The starting design was an antibody Fv modelled against V-type ATP synthase subunit F from Candidatus Nanohaloarchaea.

Target: MRSIATLGTKDFNLGFKLAGVDKTYTDTSEFEQILDEGRHGILVVQGDTYQELPGRLRERADSSAEPVVVPLSEEAESERLDRKIKQAIGTDITE

Starting design: VH: EVQLVESGAEVKKPGASVKVSCKASGYLSIGSGITWVRQAPGQGLEWMGWIFPDFDVANYAQRLQGRVTMTTDTSTSTAYMELRSLRSDDTAVYYCARLSLFPRGGSVVTFDPWGQGTLVTVSS VL: DIQMTQSPSSLSASVGDRVTITCRASQSIISFLNWYQQKPGKAPKLLISAYNYRHSGVPSRFSGSGSGTDFTLTISSLQPDDFATYYCQQVGQVPYTFGQGTKLEIK

With each chain numbered sequentially, heavy-chain Leu101 and Phe102 lay against a target helix bearing Phe12, Gly15 and Phe16. Light-chain Tyr96 and heavy-chain Trp50 hydrogen-bonded to the backbone of target Leu18 and Ala19, respectively, while heavy-chain Phe55 covered the target's strand residues Ile42, Val44 and Val70. However plausible, all structures and binding effects described here were predicted rather than measured.

## Heavy-chain A58F, light-chain Y96R

According to the model, heavy-chain A58F with light-chain Y96R likely weakened binding greatly. Heavy-chain Ala58 had only grazed target Met1, whereas light-chain Tyr96 had held target Leu18. Placing a charge beside that leucine may have been costly, but the mutant gave no reliable pose, and neither edit was isolated.

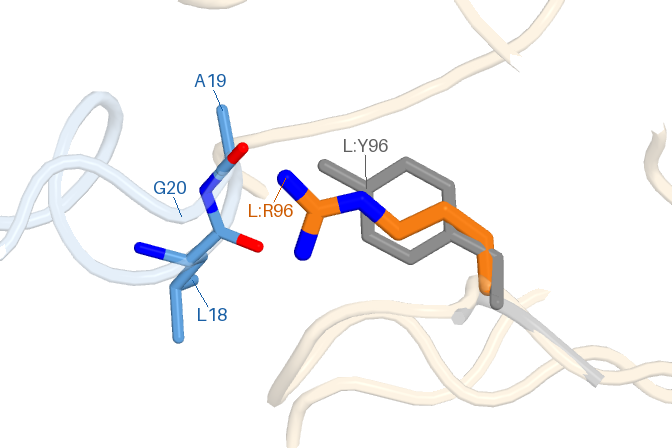
Light-chain Y96R overlaid on the parent's pose near target Leu18, Ala19 and Gly20, with the old side chain gray, the new orange and the target blue. Dashes in these pictures mark polar contacts in a single prediction; the discussion ignores those that don't recur across predictions.

## Heavy-chain I30T, light-chain F32Y

For heavy-chain I30T with light-chain F32Y, the computed verdict was a gain, and this mutant became the parent. The pose shifted, but threonine still met target Leu72, and tyrosine still met target Leu14 and Leu18. Both edits added a hydroxyl without changing partners, leaving the gain unexplained.

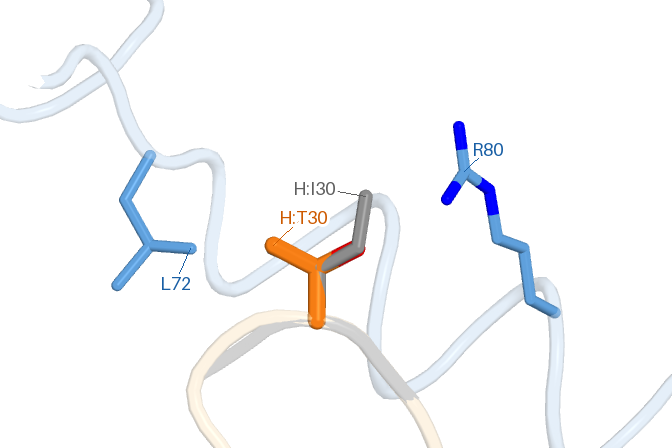
Heavy-chain I30T near target Leu72 and Arg80, with the old binder overlaid on the new pose.

## Heavy-chain S107P

When heavy-chain S107P was introduced, predicted affinity rose, and the edit was kept. The CDR-H3 serine had lacked a steady partner; proline rested against target Asp11 and Leu14, and heavy-chain Phe102 gained contact with target Gly15. The ring probably supplied nonpolar surface against the helix and may have stiffened the loop.

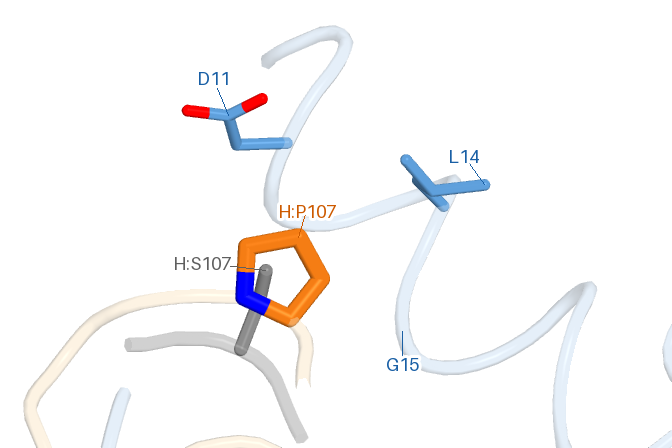
Heavy-chain S107P with target Asp11, Leu14 and Gly15.

## Heavy-chain R104N, light-chain G92L

The model suggested that heavy-chain R104N with light-chain G92L had little effect on binding, so the parent stood. Neither arginine nor asparagine engaged the target steadily, and leucine, like glycine, merely brushed target Leu18. In the shifted pose, heavy-chain Leu101 left target Ala19 without evident net cost.

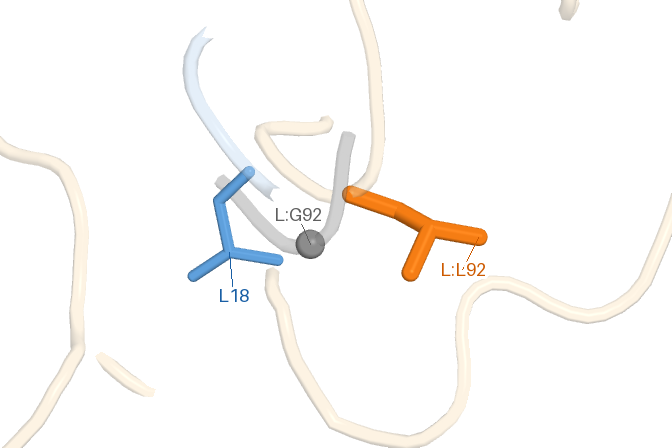
Light-chain G92L beside target Leu18.

## Heavy-chain G31N and F55Y

Heavy-chain G31N with F55Y was judged a large loss in predicted binding. In the parent, heavy-chain Gly31 skimmed target Leu72, and heavy-chain Phe55 sat among target Ile4, Phe16, Ile42, Val44, Val70 and Leu72. Burying a hydroxyl in such nonpolar surroundings could be unfavorable, although no dependable pose emerged to show this.

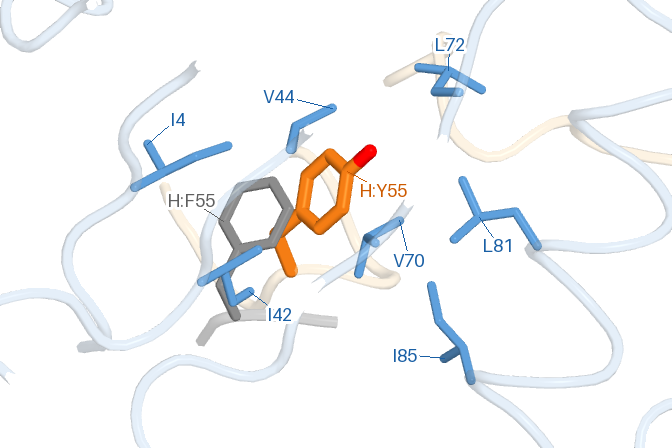
Heavy-chain F55Y with target residues including Ile4, Ile42, Val44, Val70 and Leu72.

## Heavy-chain F55Y, light-chain G92L

With heavy-chain F55Y and light-chain G92L in place, predicted affinity fell sharply, and the mutant could not be placed with confidence. The light-chain edit, at the fringe of target Leu18, had been tolerated earlier. Suspicion therefore fell on the tyrosine, whose hydroxyl seemed ill suited to this parent's enclosed hydrophobic contact.

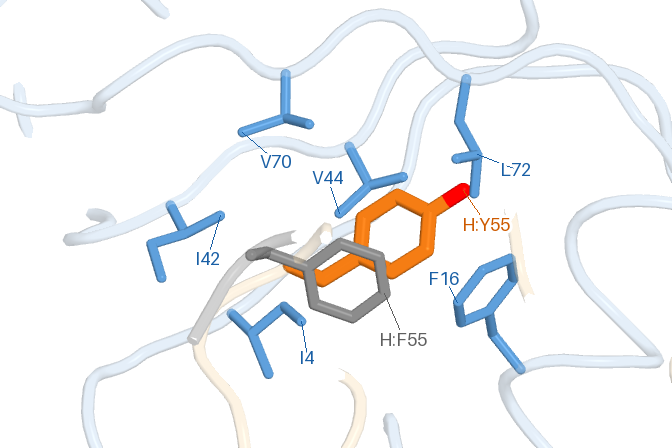
Heavy-chain F55Y overlaid on the parent's pose among target Ile4, Phe16, Ile42, Val44, Val70 and Leu72.

## Heavy-chain R104N

By the model's account, heavy-chain R104N alone likely left binding unchanged, and it was not retained. Neither side chain at this CDR-H3 position held the target, suggesting that the charge was dispensable. Heavy-chain Leu101 again lost its contact with target Ala19.

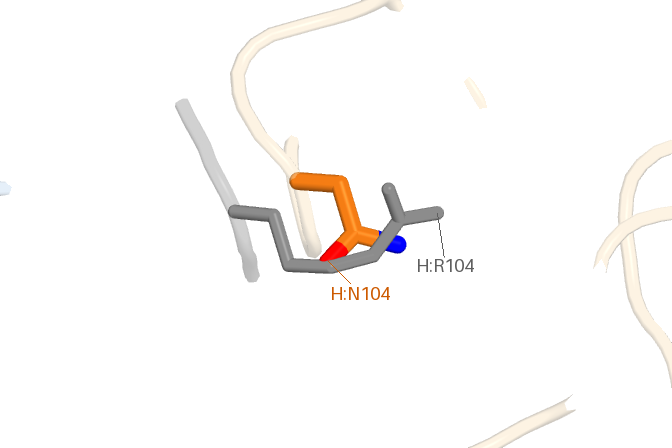
Heavy-chain R104N, with no target residue near enough to draw.

## Heavy-chain S29F and T110N

The computed verdict on heavy-chain S29F with T110N was a large loss. Neither the CDR-H1 serine nor the CDR-H3 threonine had touched the target consistently, and the mutant lacked a trustworthy pose. The contacts offered no explanation, though altered loop shape was possible.

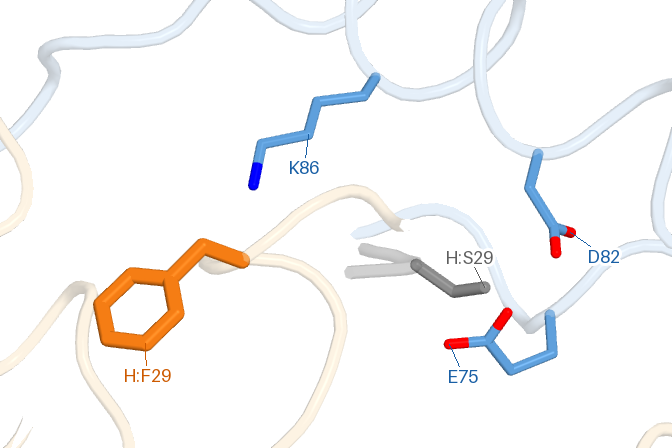
Heavy-chain S29F overlaid on the parent's pose near target Glu75, Asp82 and Lys86.

## Heavy-chain G33F and A58T

When heavy-chain G33F and A58T entered the binder, predicted affinity rose, making this mutant the parent. The new CDR-H1 ring reached target Phe16, where glycine had offered no steady contact; threonine, like alanine, only grazed target Met1. Aromatic packing was a plausible cause, but the edits were not separated.

The pose also shifted. Heavy-chain Phe52 gained target Ile4 and heavy-chain Val57 gained target Ile42, while heavy-chain Phe55 gave up target Ile4, Phe16 and Val44.

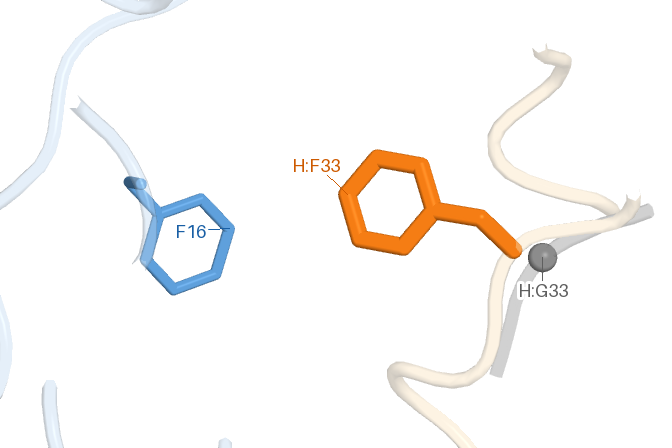
Heavy-chain G33F beside target Phe16.

## Heavy-chain D56G, light-chain I30S

The model indicated that heavy-chain D56G with light-chain I30S likely made little difference to binding, and neither was kept. As the pose moved, the heavy-chain position exchanged a glancing contact with target Arg2 for one with target Met1. The light-chain position remained unengaged, so both appeared peripheral.

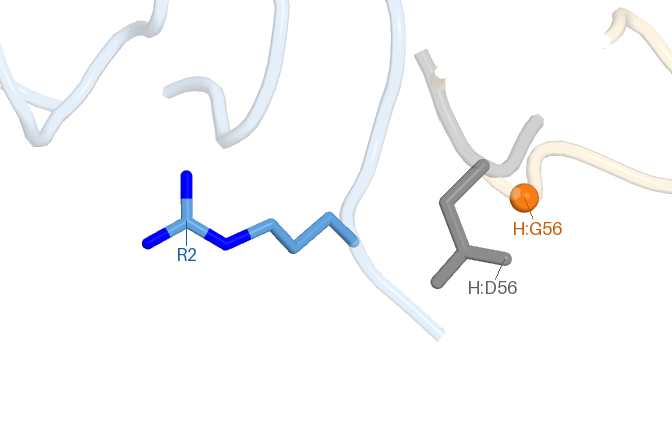
Heavy-chain D56G near target Arg2.

## Heavy-chain T30R and G105S

Heavy-chain T30R with G105S was assessed as a loss in predicted binding. Threonine had rested on target Leu72, whereas arginine only skimmed target Val70 and Leu72, perhaps because a long, charged side chain suited them poorly. Serine lost glycine's faint contact with target Glu74, and the shifted pose parted heavy-chain Val57 from target Ile42.

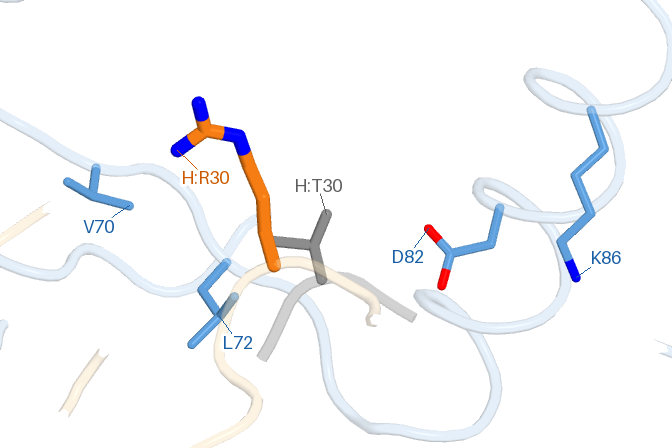
Heavy-chain T30R with target Val70, Leu72, Asp82 and Lys86.

## Light-chain V94R

On introducing light-chain V94R, modelled affinity fell steeply. The CDR-L3 valine had lain against target Ala19; arginine met target Gly20 instead. Heavy-chain Asn59 lost its hydrogen bond to the target Ala19 backbone, and heavy-chain Val57 left target Ile42. The bulky, charged residue apparently fitted poorly at the helix end and shifted the binder.

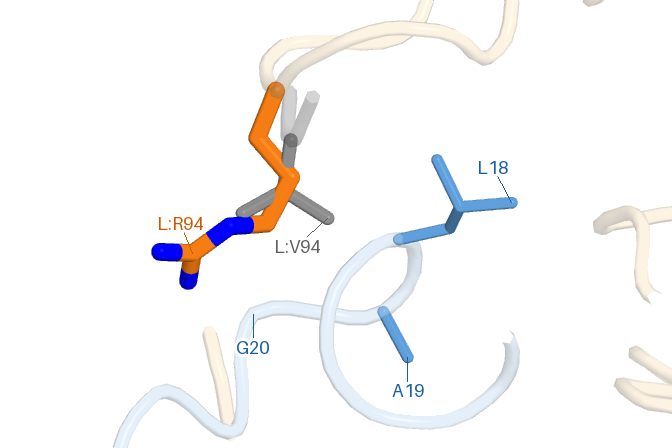
Light-chain V94R with target Leu18, Ala19 and Gly20.

## Heavy-chain S29F and F55Y

According to the model, heavy-chain S29F with F55Y likely left binding about the same, and the parent was retained. Heavy-chain Phe29 found no steady partner. Heavy-chain Tyr55 kept target Ile42 and Val70 and added Val68, while heavy-chain Thr30 and Phe52 lost target Leu72 and Ile4, respectively.

Both edits had previously appeared in mutants with large predicted losses. Heavy-chain position 55 was perhaps less enclosed in this parent, leaving room for the hydroxyl.

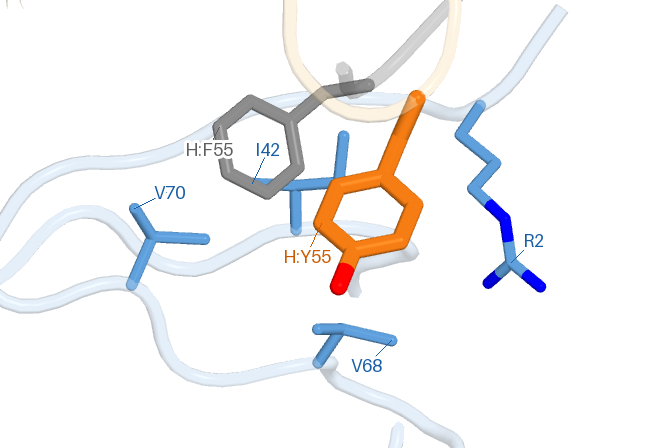
Heavy-chain F55Y near target Arg2, Ile42, Val68 and Val70, with the old binder overlaid on the new pose.

## Light-chain Y96D

For light-chain Y96D, the computed verdict was a large loss. Aspartate reproduced neither the tyrosine's packing against target Leu18 nor its backbone hydrogen bond, and heavy-chain Val57 slipped from target Ile42. This single edit isolated the position's importance: a short, charged side chain probably could neither reach nor complement the leucine.

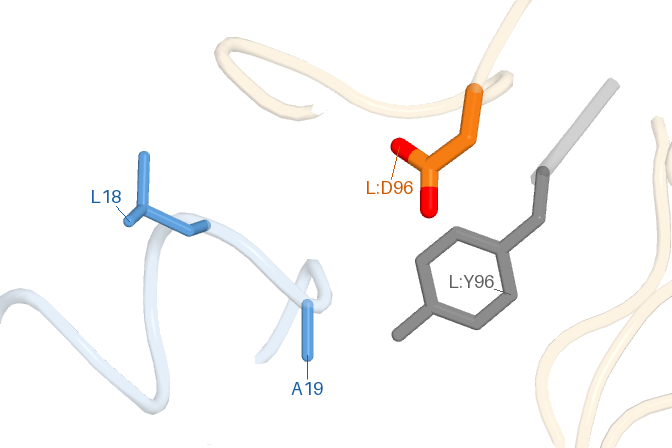
Light-chain Y96D with target Leu18 and Ala19.

## Heavy-chain W50F and V57D

When heavy-chain W50F and V57D were combined, predicted affinity dropped sharply. Phenylalanine still touched target Ala19 but lacked tryptophan's hydrogen-bond donor. Aspartate kept only target Ile4 of valine's partners, losing Arg2 and Ile42 and bringing charge to a nonpolar surface. The heavy-chain Asn59 hydrogen bond and the contact of heavy-chain Phe33 with target Phe16 also vanished. Either edit could have been responsible.

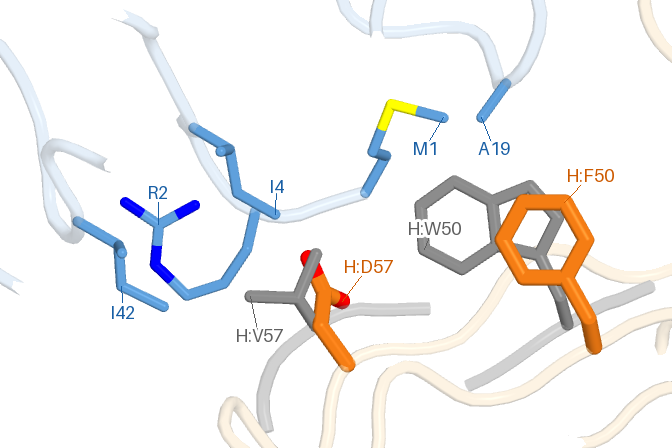
Heavy-chain V57D and W50F with target Met1, Arg2, Ile4, Ala19 and Ile42.

## Heavy-chain G105S, light-chain Y96M

The model suggested that heavy-chain G105S with light-chain Y96M greatly diminished binding, and it yielded no reliable pose. The glycine had only brushed target Glu74. Methionine, though hydrophobic, could not donate the tyrosine's hydrogen bond to target Leu18, a plausible cause that could not be separated from the serine's effect.

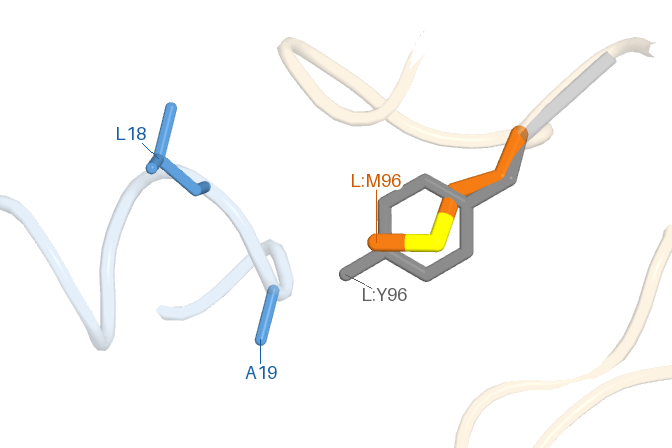
Light-chain Y96M overlaid on the parent's pose near target Leu18 and Ala19.

## What the predictions favored

The best design carried heavy-chain I30T, G33F, A58T and S107P with light-chain F32Y. It was predicted to bind far better than the starting design, with moderate confidence in its interface.

Final design: VH: EVQLVESGAEVKKPGASVKVSCKASGYLSTGSFITWVRQAPGQGLEWMGWIFPDFDVTNYAQRLQGRVTMTTDTSTSTAYMELRSLRSDDTAVYYCARLSLFPRGGPVVTFDPWGQGTLVTVSS VL: DIQMTQSPSSLSASVGDRVTITCRASQSIISYLNWYQQKPGKAPKLLISAYNYRHSGVPSRFSGSGSGTDFTLTISSLQPDDFATYYCQQVGQVPYTFGQGTKLEIK

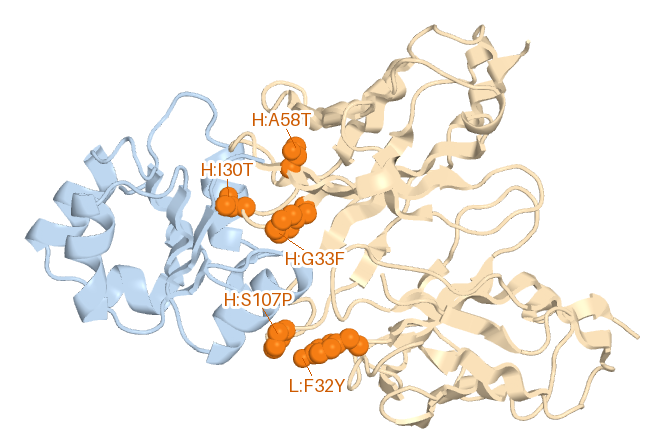
The final complex, with the target pale blue, the binder pale orange and the side chains changed from the start as orange spheres.

The predictions favored nonpolar coverage of the target helix, with hydrogen bonds to the backbone at its end. Light-chain Tyr96 supplied a ring and a donor for target Leu18, heavy-chain Trp50 and Asn59 bonded to target Ala19, and compact light-chain Val94 fitted alongside. Further along, the favored arrangement set aromatic heavy-chain Phe33 and Phe102 against target Phe16, and heavy-chain Pro107, the only individually isolated gain, against target Asp11 and Leu14.

On the strands, the model preferred uncharged side chains: heavy-chain Phe52, Phe55 and Val57 over target Ile4, Ile42 and Val70, and heavy-chain Thr30 at target Leu72. It disfavored arginine at light-chain position 94 and every mutant replacing light-chain Tyr96. Paired edits also cautioned against charge at heavy-chain positions 30 and 57 and against removing the heavy-chain Trp50 donor. Tyrosine at heavy-chain position 55 was tolerated only after the surrounding packing had changed, and brought no predicted advantage.